An aspartate on a helix of the target, the transcriptional repressor DicA from Eubacteriales, is touched by all three heavy-chain binding loops of this antibody Fv. Tyrosines and a second aspartate lie close by, while the light chain faces a run of glutamates. Nothing here comes from an experiment: structures and outcomes alike are computed.

Target sequence: MVVDTFKLGNRLRELRENIHATQQELAEALEVSHSYYSRLEEGRRGMTLKTLYRLVDYYDTDANTILDIPKKEERKRGR

Starting design: VH: EVQLQQSGPELEKPGASVKISCKASGYTFTSRSANWVKQSNGKSLEWIGNIYTGSGWTSYNQKFKGRATLTVDKSSSTAYMQLKSLTSEDSAVYYCARRRGPGLKFAYWGQGTTLTVSS VL: DIQMTQSPASLSASVGETVTITCRASKNINRRLAWYQQKQGKSPQLLVYNADNLAEGVPSRFSGSGSGTQFSLKINSLQPEDFGSYYCQHGLRPRWTFGGGTKLEIK

The two are predicted to dock like this:
Amino acid sequence: MVVDTFKLGNRLRELRENIHATQQELAEALEVSHSYYSRLEEGRRGMTLKTLYRLVDYYDTDANTILDIPKKEERKRGR
Amino acid sequence: EVQLQQSGPELEKPGASVKISCKASGYTFTSRSANWVKQSNGKSLEWIGNIYTGSGWTSYNQKFKGRATLTVDKSSSTAYMQLKSLTSEDSAVYYCARRRGPGLKFAYWGQGTTLTVSS
Amino acid sequence: DIQMTQSPASLSASVGETVTITCRASKNINRRLAWYQQKQGKSPQLLVYNADNLAEGVPSRFSGSGSGTQFSLKINSLQPEDFGSYYCQHGLRPRWTFGGGTKLEIK
Repeated sequence: MVVDTFKLGNRLRELRENIHATQQELAEALEVSHSYYSRLEEGRRGMTLKTLYRLVDYYDTDANTILDIPKKEERKRGR
Repeated sequence: EVQLQQSGPELEKPGASVKISCKASGYTFTSRSANWVKQSNGKSLEWIGNIYTGSGWTSYNQKFKGRATLTVDKSSSTAYMQLKSLTSEDSAVYYCARRRGPGLKFAYWGQGTTLTVSS
Repeated sequence: DIQMTQSPASLSASVGETVTITCRASKNINRRLAWYQQKQGKSPQLLVYNADNLAEGVPSRFSGSGSGTQFSLKINSLQPEDFGSYYCQHGLRPRWTFGGGTKLEIK
């Protein structure tokens, strides 16, 4: 399945709002411009691997949680 | 259990270089940044920089840019900080640290590495 | 850079007393402030995050408060194990800066 940038943007917004952070706070923590981060949440810009690594570190979680993708052990290997 | 184990004390002369290690365990090393902090005179704390261990991307405090170099060895889960052109003002305790949870707070610290620079 | 001004630089108090340490940020940092405890010869340990959340295992006699630019760490009913140094640190953005520290001596 191709990554839906609008679904991903909504997920990023949910994560940020759950910790009561502003877009400016996220932009500063990730060392990106406010406009860059805002576009990520709007689905107007795709996420880079660099941004994914930074979000995983910032939220202290895993990439599956950021991307909203079930972990492998939750999906049967026998497809 | 998250653990950060640093290399032992260093004694160096002015003008030399030193490389301090921080071996991590208890978490996925390549999914987190490693941070370095200097403590001078047993009191002043200064952030030196960080490295995103999976990618190798670094960010430095401007005060240390050009003198400090952060690297990683992914296979040994070890972060390194090299400091060159040492002066007596570099005599300090150096810590590696890792964040926990959202925000930029350091919940896990190595035990510290004492560097003494003297003639 | 965001500068953190911490006071007092040192303080003495008796076991059982209540003390307060303050920290002022040069810029609004919302509630993105951490407190660390450092006992002599040891590494810093996280005590409080996001201004008023106690880190795991921290006794309830510790409390943090504040938002914006003014923050406090309060220690009720001081115990002998509470002596050492305390540091505030803003958690808003790189480059992170720390307060100058407060040395707490128990008599």

Numbering runs sequentially along each chain. Binder residues are marked heavy or light, and all others are the target's. Each mutant is built on and compared with the current lead, initially the starting design.

Would heavy Y52->R/heavy R99->F/light P94->S tighten or loosen the grip on the target? Heavy Y52 rests against R54 and D57, heavy R99 forms a salt bridge with D57, and light P94 lies against A29 and E31.

Loosen it greatly, by prediction, and no reliable pose emerges. Putting arginine beside R54 and removing a charge partner of D57 could both contribute.

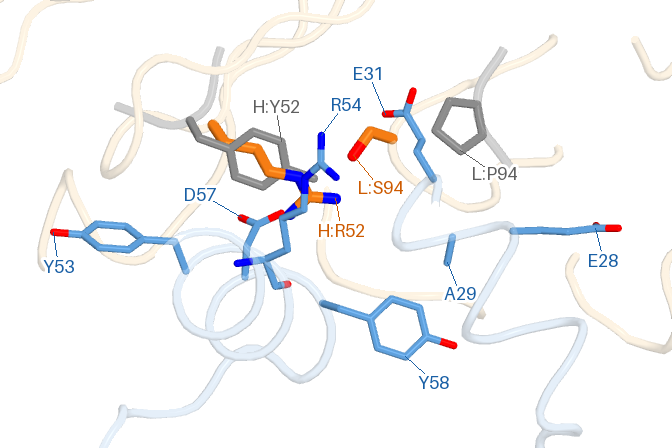
Heavy Y52->R and light P94->S overlaid on the earlier pose near A29, E31, R54 and D57, with old side chains gray, new ones orange and target residues blue. These views use one predicted model apiece and draw its polar contacts as dashes; the text counts only contacts that most of the models share.

Would heavy S31->L/heavy T53->A/heavy L104->F hurt the grip? Heavy S31 grazes V56 and D57, heavy T53 has no steady contact, and heavy L104 sits against A29 and Y58.

No, it is predicted to improve it, and this mutant becomes the current lead. Heavy L31 settles against V56 and heavy F104 keeps both partners, though light K27 loses its salt bridge with E28. Fuller hydrophobic contact may explain the gain, but no single replacement can be credited.

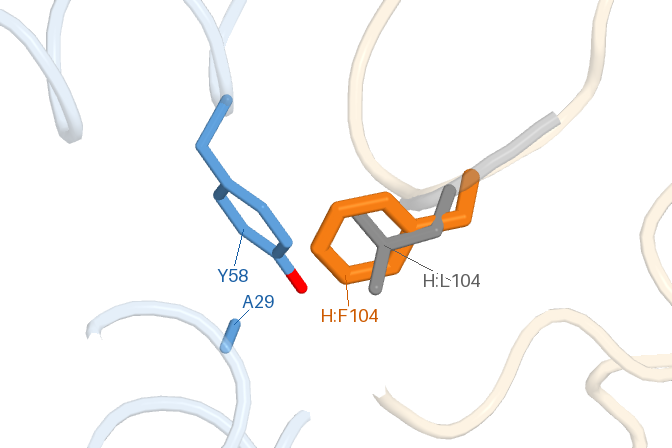
Heavy L104->F beside A29 and Y58.

Is heavy L31->H/heavy S33->Q/heavy W57->Y/light L92->T harmful or helpful? Heavy L31 touches V56, heavy S33 hydrogen-bonds to D57, heavy W57 covers L49, K50 and Y53, and light L92 meets E25.

Very harmful, apparently: the model cannot place the binder with confidence. Glutamine may be too long for the spot beside D57, and tyrosine offers less surface than tryptophan.

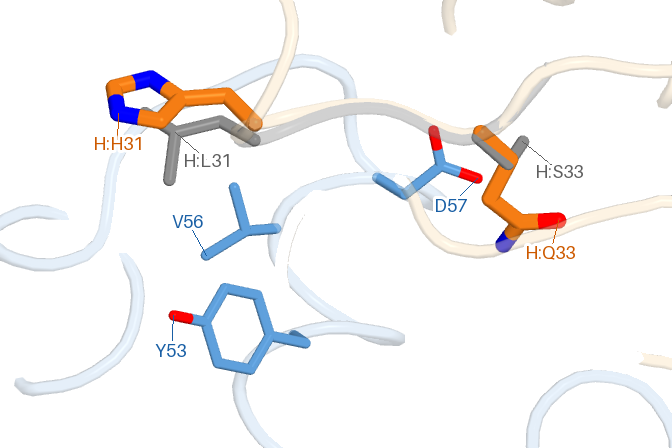
Heavy L31->H and heavy S33->Q overlaid on the earlier pose near V56 and D57.

Does light N30->E affect binding, given that the asparagine hydrogen-bonds to E25?

It seems to: predicted binding weakens sharply, with no dependable pose. Glutamate lacks the amide's hydrogen-bond donor and probably repels E25.

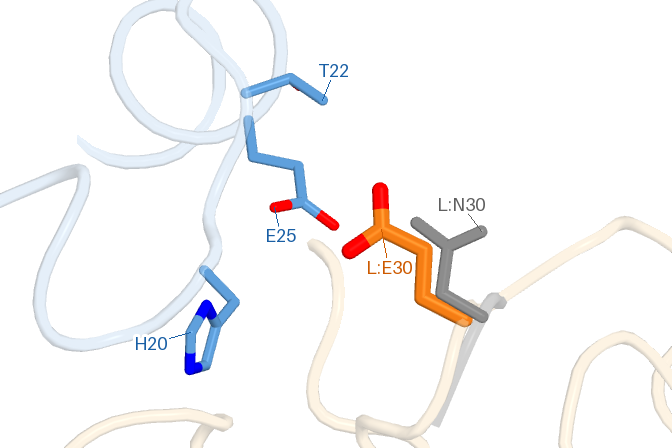
Light N30->E overlaid on the earlier pose near H20, T22 and E25.

Is binding worse or better with heavy S33->Y/heavy Y52->N/heavy R100->K/light N30->G? Heavy S33 and light N30 hydrogen-bond to D57 and E25 respectively, heavy Y52 leans on R54 and D57, and heavy R100 brushes D60.

Much worse in the model, which finds no convincing arrangement. Crowding at D57, a missing aromatic ring and a missing bond to E25 are all plausible causes.

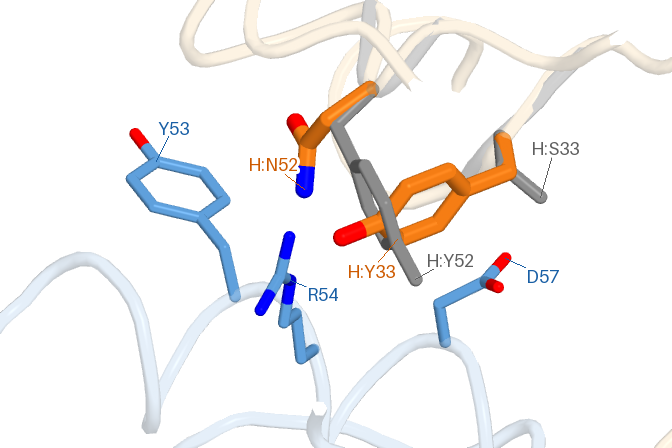
Heavy S33->Y and heavy Y52->N overlaid on the earlier pose near Y53, R54 and D57.

Does heavy W57->R improve, impair or maintain binding? The tryptophan lies across L49, K50 and Y53.

It is expected to impair it severely, and the pose becomes uncertain. This patch probably needs a broad nonpolar face, whereas arginine brings positive charge near K50 and R54.

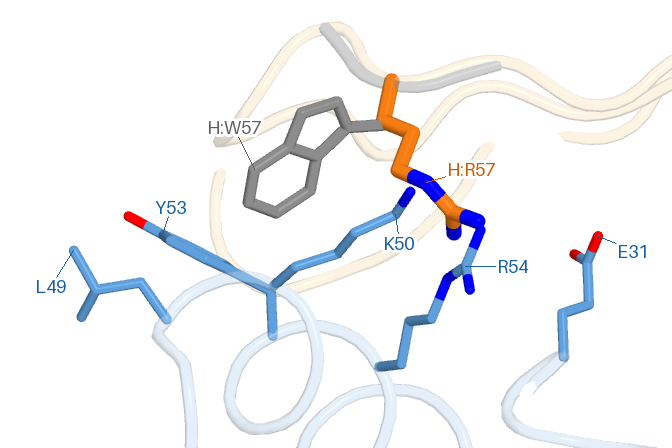
Heavy W57->R overlaid on the earlier pose near L49, K50, Y53 and R54.

Would heavy R99->K tighten or loosen the grip? The arginine presses against D57 and Y58, hydrogen-bonds to their backbones and forms a salt bridge with D57.

Tighten it, the model predicts, and the replacement joins the current lead. Lysine keeps the packing and backbone bonds but gives up the salt bridge. Its slimmer tip may fit better, although the contacts alone do not explain the gain.

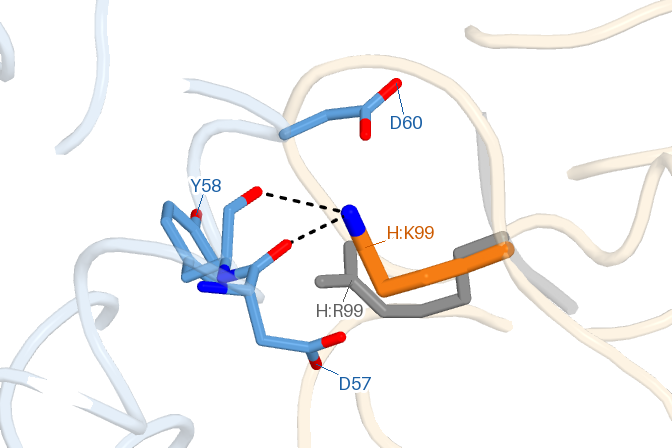
Heavy R99->K beside D57, Y58 and D60.

Would heavy S33->T/light R31->Q/light L92->Y/light R93->T hurt the grip? Heavy S33 hydrogen-bonds to D57, light R31 has no steady partner, light L92 touches E25, and light R93 lies against E28 in a salt bridge.

No, modelled binding improves, and all four replacements enter the current lead. Heavy T33 keeps its bonds and adds packing against D57, while light Y92 spans E25 and E28. Light T93 only skims E28, and heavy S59 loses its bond to E31, but light N30 and light P94 gain packing on E25 and A29 respectively. A closer overall fit may outweigh the lost polar contacts.

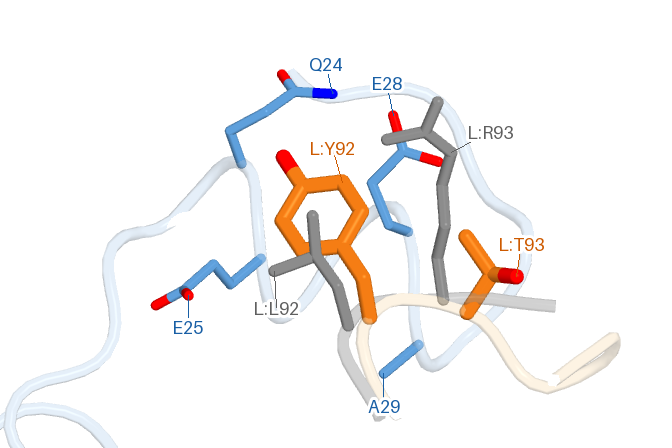
Light L92->Y and light R93->T beside E25 and E28.

Is heavy Y52->R/heavy F104->E/light Y92->F/light P94->T harmful or helpful? Heavy Y52 now rests on Y53 and R54, heavy F104 on A29 and Y58, light Y92 on E25 and E28, and light P94 on A29 and E31.

Very harmful, by prediction, leaving no trustworthy pose. Likely liabilities are arginine next to R54 and a carboxylate in the nonpolar niche between A29 and Y58.

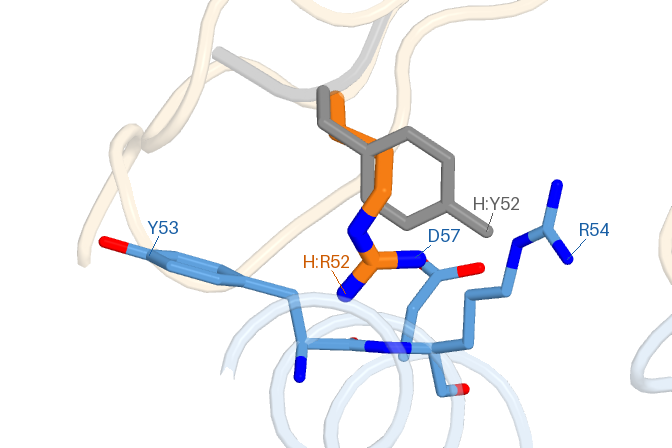
Heavy Y52->R overlaid on the earlier pose near Y53, R54 and D57.

Does heavy R32->N/heavy Y52->D/heavy G101->H/heavy G103->I affect binding? Heavy R32 pairs with D60 and bonds to the T61 backbone, and heavy Y52 touches Y53 and R54. The backbones of heavy G101 and heavy G103 hydrogen-bond to D60 and Y58 respectively.

It seems to: computed binding weakens greatly and the pose shifts. Heavy H101 finds Y58 and heavy I103 finds I19, but heavy N32 and heavy D52 hardly reach the target, and heavy T33 and heavy K99 lose contacts with D57. Side chains in place of the glycines may stop the loop from lying close.

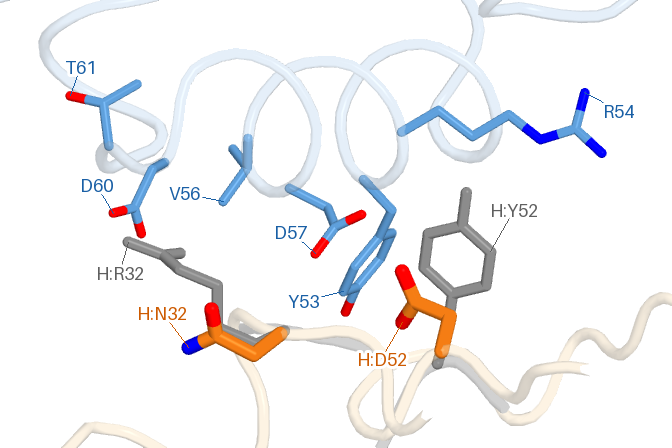
Heavy R32->N and heavy Y52->D with Y53, R54, D57 and D60.

Is binding worse or better with heavy Y52->F/heavy K105->T/light Q31->N? Of these residues, only heavy Y52 steadily touches the target, at Y53 and R54.

Worse, the model suggests. Phenylalanine keeps both partners, light K27 regains E28 and light N30 bonds to the H20 backbone, but light Y92 slips off E28 and light P94 off A29. These mixed changes leave the cause unclear.

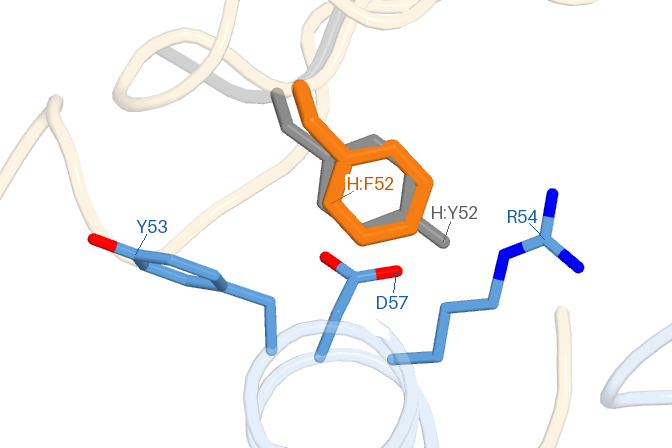
Heavy Y52->F beside Y53 and R54.

Does heavy L31->N/heavy T33->N/light Q31->N improve, impair or maintain binding? Heavy L31 now only grazes V56 and D57, heavy T33 bonds to and nestles against D57, and light Q31 has no steady contact.

It likely impairs it, according to the model. Heavy N31 meets V56 and light K27 pairs with E28, but heavy N33 keeps only its hydrogen bonds. Heavy Y52 loses packing on R54, as does light N30 on E25, suggesting a looser fit.

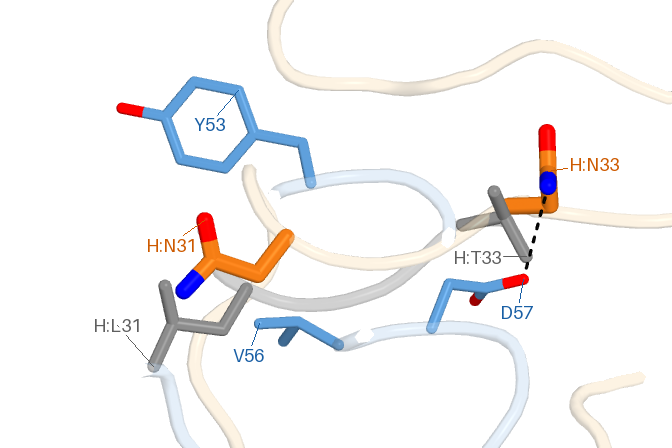
Heavy T33->N and heavy L31->N beside V56 and D57.

Would heavy L31->T/heavy R32->P/heavy Y52->G tighten or loosen the grip? The leucine brushes V56 and D57, the arginine holds D60 and T61, and the tyrosine covers Y53 and R54.

Loosen it, by prediction. None of the new residues makes steady contact. Although heavy S55 reaches Y53, heavy T33 loses its backbone bond to D57 and heavy R98 its salt bridge with D60. A poorer hold on both aspartates probably contributes.

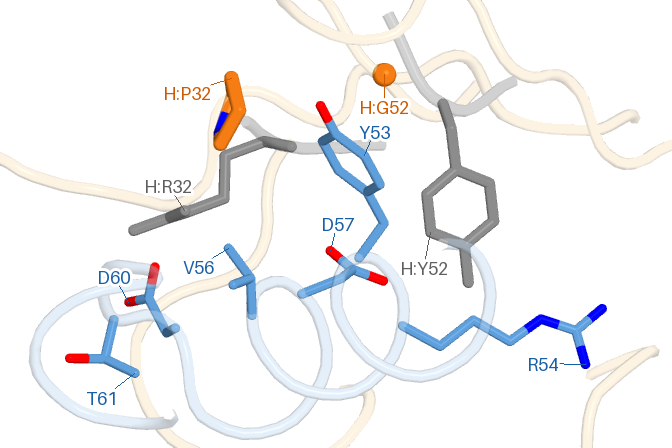
Heavy R32->P and heavy Y52->G with Y53, R54, D60 and T61.

Would heavy R32->W/heavy G101->Y/light R32->H/light Y92->S hurt the grip? Both heavy residues engage D60, light R32 pairs with E25 and bonds to the H20 backbone, and light Y92 lies over E25 and E28.

Yes, predicted binding is far weaker, without a credible pose. Removing arginines from both acidic patches is a likely cause, and tyrosine may crowd the glycine's place.

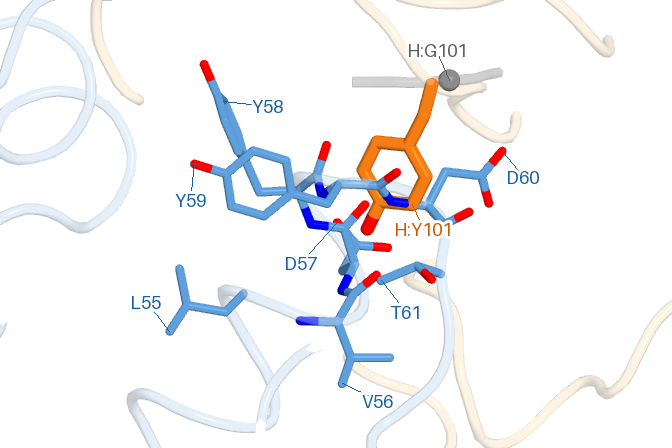
Heavy G101->Y overlaid on the earlier pose near Y58, Y59 and D60.

Is heavy R32->Y/heavy Y52->R/heavy G103->S harmful or helpful? Heavy R32 holds D60 and T61, heavy Y52 meets Y53 and R54, and heavy G103 bonds backbone to backbone with Y58.

Very harmful, apparently, and the modelled placement is unreliable. Positive charge leaves acidic D60 and appears beside basic R54, which plausibly suits neither spot.

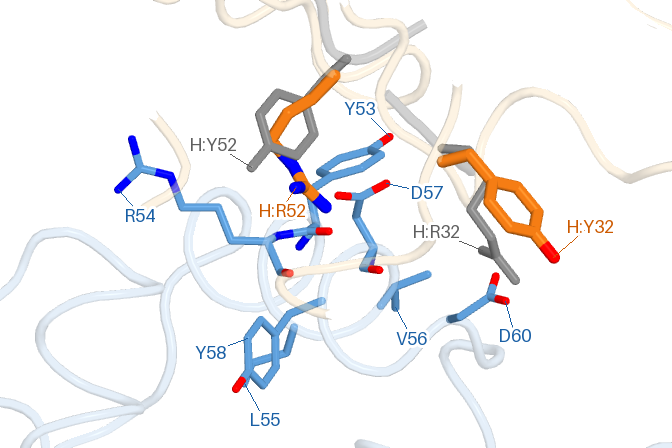
Heavy Y52->R and heavy R32->Y overlaid on the earlier pose near R54, D57 and D60.

Does heavy L31->K/heavy R32->Y/heavy F104->I affect binding? The leucine skims V56 and D57, the arginine pairs with D60 and bonds to T61, and the phenylalanine sits against A29 and Y58.

It seems to: computed binding falls steeply. Heavy K31 lands near the like charge of K71, and heavy I104 has no steady contact. Heavy Y32 touches D60 without a salt bridge, and heavy R98 loses its own. New contacts with Y53 and E28 apparently cannot compensate.

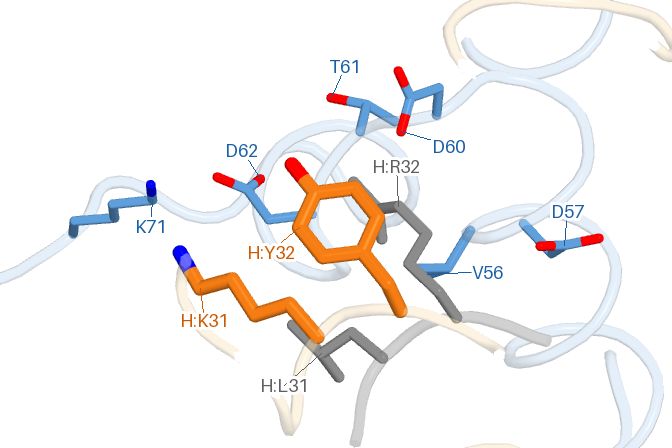
Heavy R32->Y and heavy L31->K with V56, D60 and K71.

Is binding worse or better with light G91->A, where the glycine has no steady target contact?

Worse, in the prediction. Alanine makes no steady contact either, yet heavy K99 loses its backbone bonds to D57 and Y58 and its packing on D57. Heavy L31 gains V56 and D62, and heavy S55 gains Y53. The added methyl may act indirectly, by nudging the neighbouring heavy-chain loop.

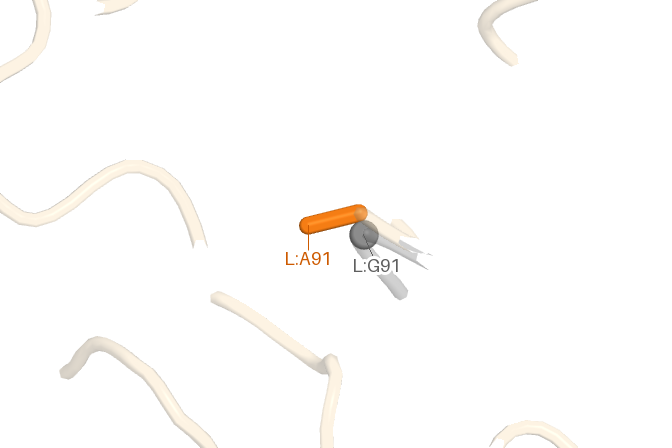
Light G91->A, with no target residue close enough to draw.

Which design comes out best? It is the one carrying heavy S31->L/S33->T/T53->A/R99->K/L104->F and light R31->Q/L92->Y/R93->T. It is predicted to bind far better than the start, with a confidently modelled interface.

Final design: VH: EVQLQQSGPELEKPGASVKISCKASGYTFTLRTANWVKQSNGKSLEWIGNIYAGSGWTSYNQKFKGRATLTVDKSSSTAYMQLKSLTSEDSAVYYCARKRGPGFKFAYWGQGTTLTVSS VL: DIQMTQSPASLSASVGETVTITCRASKNINQRLAWYQQKQGKSPQLLVYNADNLAEGVPSRFSGSGSGTQFSLKINSLQPEDFGSYYCQHGYTPRWTFGGGTKLEIK

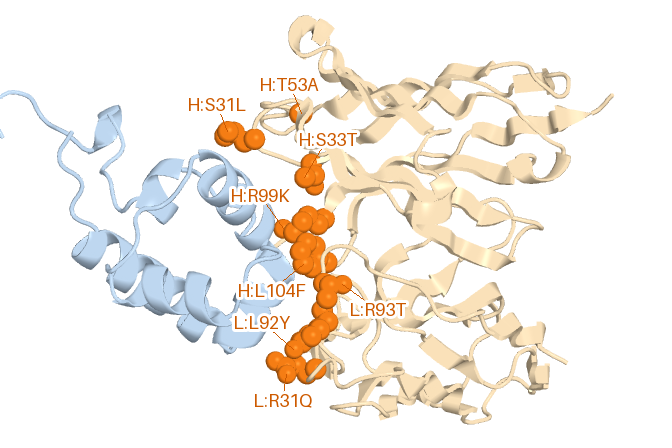
The final complex, with the target pale blue, the binder pale orange and side chains that differ from the start as orange spheres.

What does this target want from a binder? The predictions favor positive charges and hydrogen-bond donors facing its acidic residues: heavy R32 and heavy R98 at D60, and light R32 and light N30 at E25. Around D57 they favor a small hydroxyl residue at heavy 33, and lysine over arginine at heavy 99.

They also favor rings for packing: heavy W57 and heavy Y52 around Y53, heavy F104 between A29 and Y58, and light Y92 over E25 and E28. Heavy P102 meets I19 and Y59, and light P94 meets A29 and E31. Glycine appears best kept at heavy 101 and heavy 103, whose backbones bond to the target, and at light 91.

The clearest things to avoid, each predicted from a lone replacement, are glutamate at light 30, arginine at heavy 57 and alanine at light 91. Combined mutants argue, less directly, against charge at heavy 52 or heavy 104, bulk at heavy 33 and giving up heavy R32.